Student: The target is a DUF2283 domain-containing protein from Chloroflexota, possibly just one domain of it: MAEAQVECRSDHDYIGRPLAFYWQDQRVVVEAVLLDKRIPTGYSFLVLTEKGDRFELDYDIDKDQWSVHQK

The starting binder is a nanobody: EVQLVESGGGLVQPGGSLRLSCAASGFSVRAYPVAWFRQAPGKEREGVSGIRSGMRSTYYADSVKGRFTISSDNAKNTVYLQMNSLRPEDTAVYYCARLDFTGSSTNIEDAVAYWGKGTLVTVSS

Where do they meet?

Tutor: Mostly on the target's strands, around Y14, I15, D36, R38, Y43 and F45, plus the loop at H12 and helical I61 and D62. The binder uses all three CDRs, with M55 of CDR2 lying against target C8, G16, Y43, F45, Y59 and W66. Numbering is sequential along each chain, with no antibody scheme. Every structure and effect on binding here is a computational call, not a measurement.

Student: How should A31S, in CDR1, compare with the starting design?

Tutor: Binding is likely improved, and this becomes the current lead. Alanine only rests against target R38. Serine keeps that contact and adds a hydrogen bond to it, plausibly because a small hydroxyl suits the arginine's polar end.

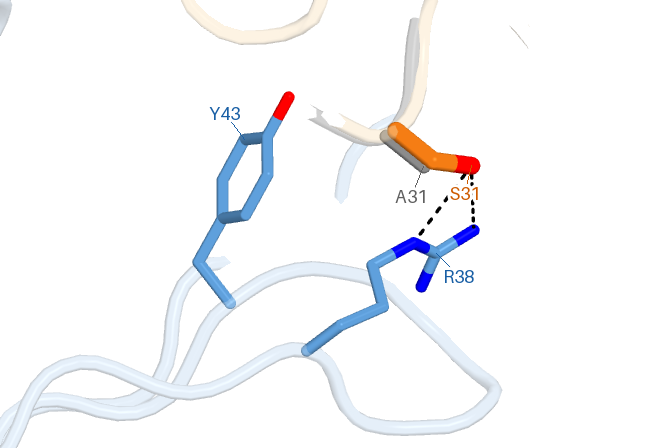
A31S beside target R38 and Y43, with the old side chain gray, the new one orange and target residues blue. Throughout, dashed lines are the polar contacts of just the one model drawn; only those that persist from model to model count as bonds in the text.

Student: What would you expect from N107S, in CDR3?

Tutor: Expect roughly unchanged binding, so the current lead stays. Asparagine and serine both only graze target H12 and D13, so there seems little to gain or lose.

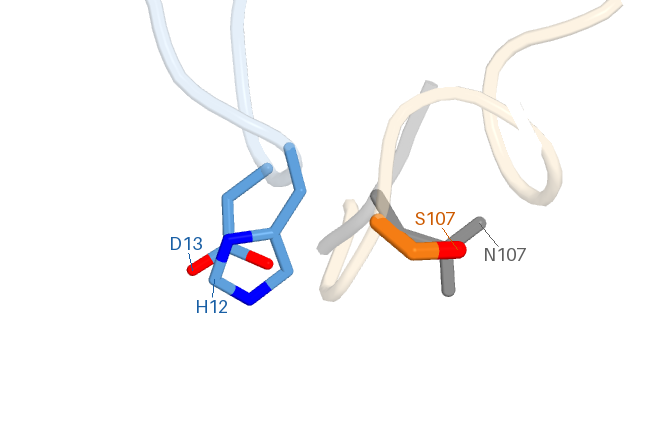
N107S near target H12 and D13.

Student: What is the expected outcome of P33L/N107D?

Tutor: Probably greatly diminished binding, with no reliable pose predicted. Binder P33, in CDR1, sits against target I15, and leucine may crowd that spot or loosen the loop. Aspartate at 107 could also be repelled by target D13. Either mutation might be responsible.

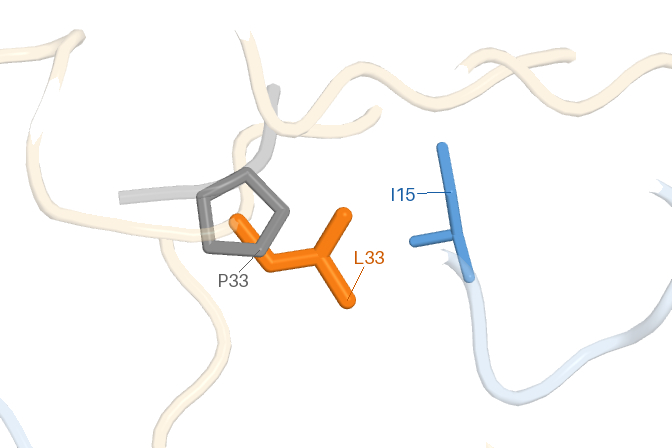
P33L beside target I15.

Student: Would the binder do better or worse after I51L/Y59G, in CDR2?

Tutor: Much worse, by the prediction. Position 51 hardly reaches target I15 with either side chain. Binder Y59, however, lies across target S10, D11, H12 and I15, and glycine gives up nearly all that contact. Binder I108 also loses its backbone hydrogen bond to target H12, and new backbone bonds from binder S31 apparently cannot compensate. The missing ring is the likelier cause, though it isn't isolated.

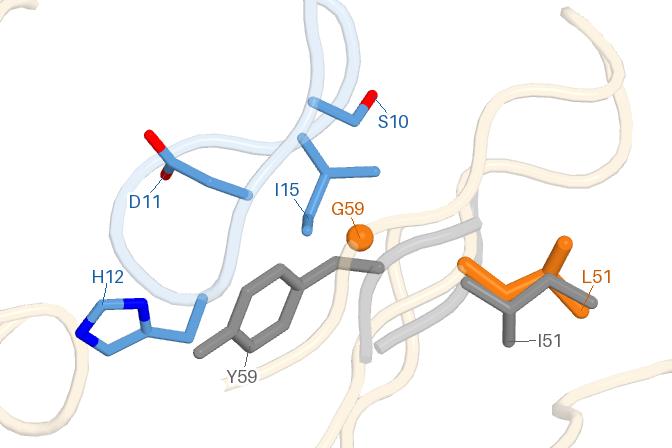
Y59G and I51L with target S10, D11, H12 and I15.

Student: True or false: S31G/L99F would outperform the current lead.

Tutor: False, it is predicted to fall far behind, without a trustworthy pose. Glycine removes the hydroxyl that bonds to target R38. Binder L99, in CDR3, only brushes target I15, but a bulky ring there might disturb the loop. The two effects can't be separated.

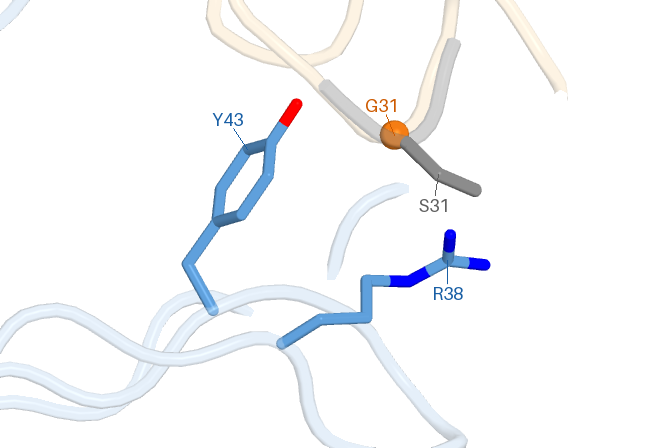
S31G near target R38 and Y43.

Student: How should R52N/N107R compare with the current lead?

Tutor: Binding is likely severely impaired, and the complex can't be modelled with confidence. Binder R52, in CDR2, forms a salt bridge with target D36, hydrogen-bonds to the backbone of I15, and lies against I15, Y43 and F45. Asparagine has neither its reach nor its charge. That seems the larger loss, though arginine at peripheral 107 may contribute.

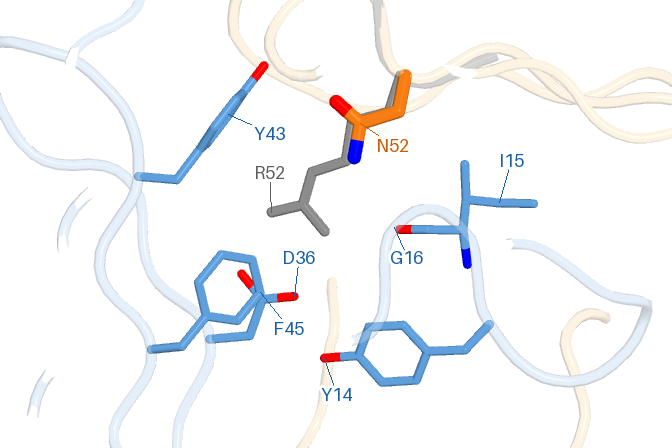
R52N overlaid on the earlier design's pose, with target I15, D36, Y43 and F45.

Student: What would you expect from S57E/N107S?

Tutor: Expect stronger binding, probably, and both mutations enter the current lead. In CDR2, glutamate keeps serine's hydrogen bond to target S10 and is long enough to lie against G16, although binder P33 loses contact with target I15. Since N107S alone made no clear difference, S57E probably supplies the gain.

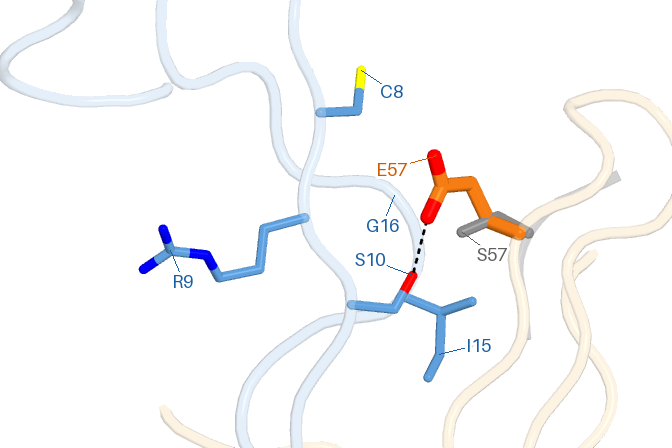
S57E with target S10, I15 and G16.

Student: What is the expected outcome of R30N/G54W?

Tutor: Probably far weaker binding, with no dependable pose. Binder R30, in CDR1, pairs with target D62, touches I61 and bonds through its backbone to Y43. Neutral asparagine cannot keep the salt bridge. Binder G54, in CDR2, sits just off target Y43, Y59 and I61, where tryptophan may not fit. Either could be enough.

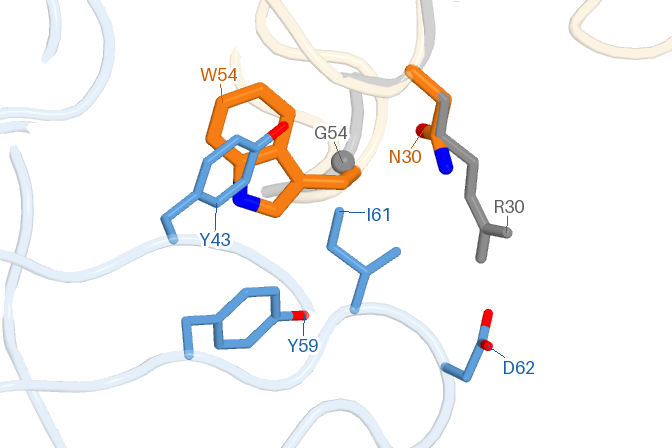
G54W and R30N overlaid on the earlier design's pose, with target Y43, Y59, I61 and D62.

Student: Better or worse after S31E/G54D?

Tutor: Much worse, the prediction says. Binder E31 trades serine's hydrogen bond for a salt bridge with target R38, while binder D54 gains a backbone bond to target Y59 and touches I61. Against that, binder R30 loses its backbone bond to target Y43, and binder Y59 its contact with target I15. These contacts don't readily explain so large a drop. Perhaps the added negative charge sits badly near target D62.

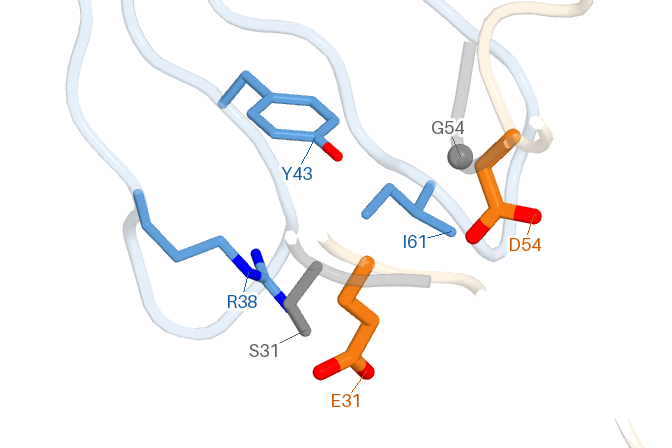
S31E and G54D with target R38, Y43 and I61.

Student: True or false: R52L/G103W would beat the current lead.

Tutor: False, its predicted binding is far poorer. Leucine keeps only arginine's contact with target Y43, losing the D36 salt bridge and the I15 backbone bond. In CDR3, W103 reaches target L35, which glycine scarcely did, but binder F101 shifts from target Y14 and I15 to Y43. Hydrophobic contact seems a poor substitute for arginine's polar bonds, though tryptophan may share the blame.

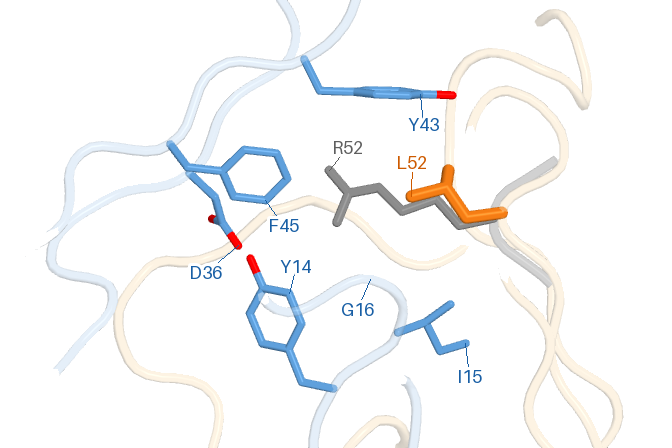
R52L with target I15, D36, Y43 and F45.

Student: How should R30K/I51L compare?

Tutor: Likely comparable, so the current lead stands. Lysine preserves arginine's salt bridge to target D62, contact with I61 and backbone bond to Y43, suggesting that either long, positive side chain serves. Position 51 remains marginal, and tolerance of leucine here points further toward Y59G as the earlier problem.

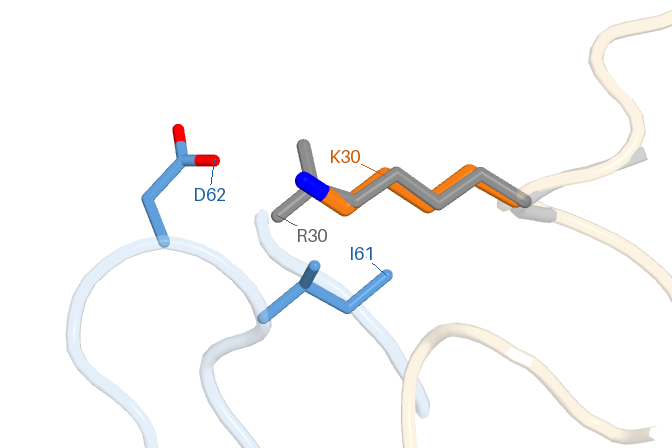
R30K with target I61 and D62.

Student: What would you expect from L99G alone?

Tutor: Expect much weaker binding, with no convincing pose. Binder L99 hardly touches target I15, so its contacts don't explain this. It may support the shape of CDR3, which would also fit the poor result with S31G/L99F.

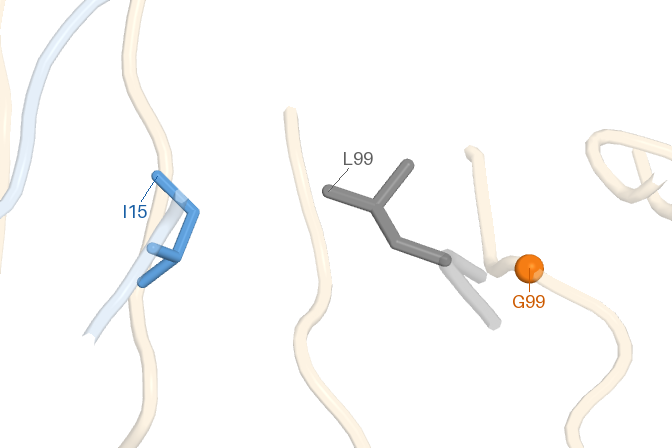
L99G overlaid on the earlier design's pose, near target I15.

Student: What is the expected outcome of I108L, in CDR3?

Tutor: Probably unchanged binding, so isoleucine stays. Both side chains lie along target H12, D13, Y14 and I15. Leucine keeps the backbone hydrogen bond with H12 and drops the one with D13, at no evident cost. Similar hydrophobic bulk appears sufficient.

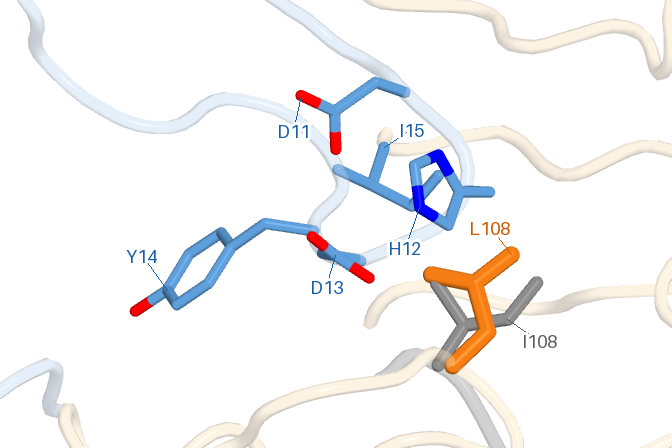
I108L along target H12, D13, Y14 and I15.

Student: Better or worse after S31F/T102S?

Tutor: Better, as predicted binding goes, and this becomes the current lead. Phenylalanine gives up the hydrogen bond to target R38 but spreads across R38, G42 and I61, and binder G54 gains a backbone bond to target Y43. In CDR3, position 102 goes from grazing target Y14 to grazing L34. The ring's broader contact is the plausible reason, although both mutations arrive together.

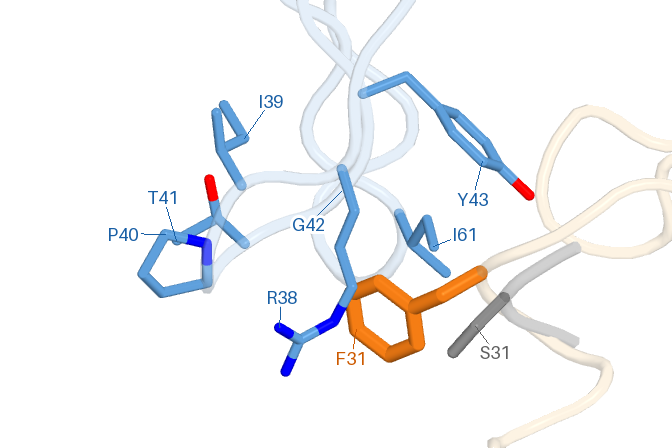
S31F with target R38, G42, Y43 and I61.

Student: True or false: R52Y/E57T would outperform the current lead.

Tutor: False, it is expected to do far worse, and no pose is credible. Tyrosine cannot reproduce arginine's salt bridge to target D36, while threonine may be too short to span target S10 and G16 as glutamate does. Every replacement of binder R52 fares badly, though always alongside another mutation.

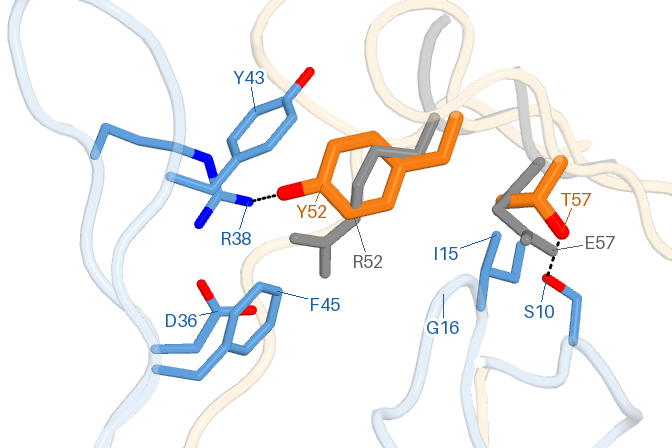
R52Y and E57T with target S10, I15, G16, D36, Y43 and F45.

Student: How should F31G compare?

Tutor: Binding is likely impaired. Glycine only skims target R38 and Y43, losing the ring's packing on R38, G42 and I61, and the bond from binder G54 to target Y43 disappears. This single mutation supports a real contribution from the phenylalanine.

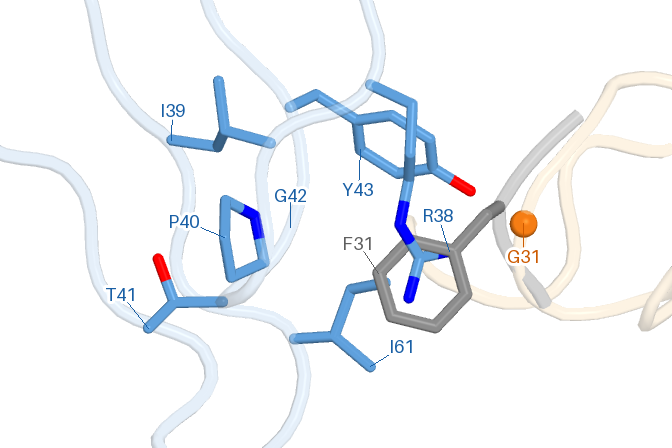
F31G with target R38, G42, Y43 and I61.

Student: What would you expect from F101L, in CDR3?

Tutor: Expect far weaker binding, with no well-supported pose. Binder F101 rests on target Y14, I15 and D36. Leucine is also hydrophobic, so the ring's size and flat shape probably matter.

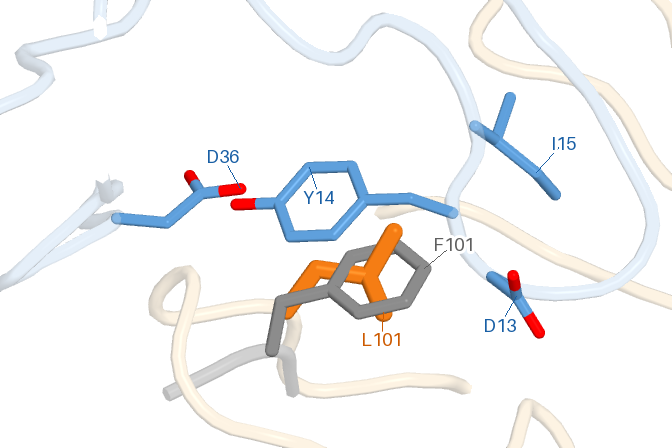
F101L overlaid on the earlier design's pose, with target Y14, I15 and D36.

Student: Which design comes out best overall?

Tutor: The one carrying A31F/S57E/T102S/N107S relative to the start. It is predicted to bind far better than the starting design, with a confidently modelled interface.

Its sequence is: EVQLVESGGGLVQPGGSLRLSCAASGFSVRFYPVAWFRQAPGKEREGVSGIRSGMRETYYADSVKGRFTISSDNAKNTVYLQMNSLRPEDTAVYYCARLDFSGSSTSIEDAVAYWGKGTLVTVSS

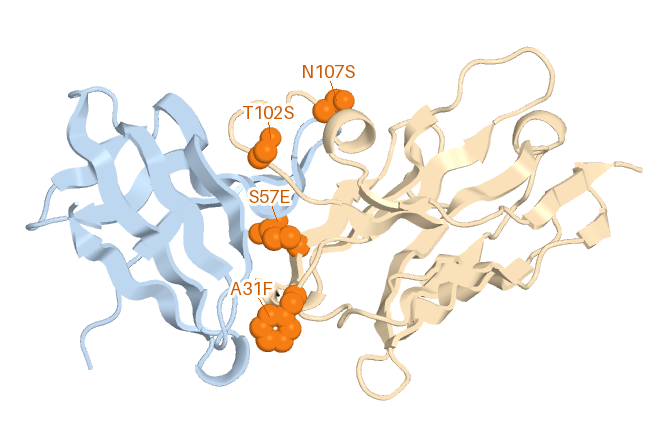
The final complex, with the target pale blue, the binder pale orange and side chains that differ from the start as orange spheres.

Student: So what does this target want from a binder?

Tutor: The predictions favor aromatic rings on the binder: F101 on target Y14 and I15, Y59 along target S10 to H12, and F31 across target R38, G42 and I61. They favor arginine at 52 for target D36 and the I15 backbone, arginine or lysine at 30 for target D62, and glutamate at 57 for target S10 and G16. At 108, isoleucine or leucine suits the target's H12 to I15 stretch. Binder M55 sits among the target's aromatic residues, but no variant tests it.

They argue against shrinking those rings, removing the positive charges, or replacing binder L99, despite its slight contact. Binder P33 and G54 are safest left alone, though that evidence comes only from paired mutations. Conservative swaps at 51 and 107 appear harmless, while an extra salt bridge is no guarantee of better predicted binding.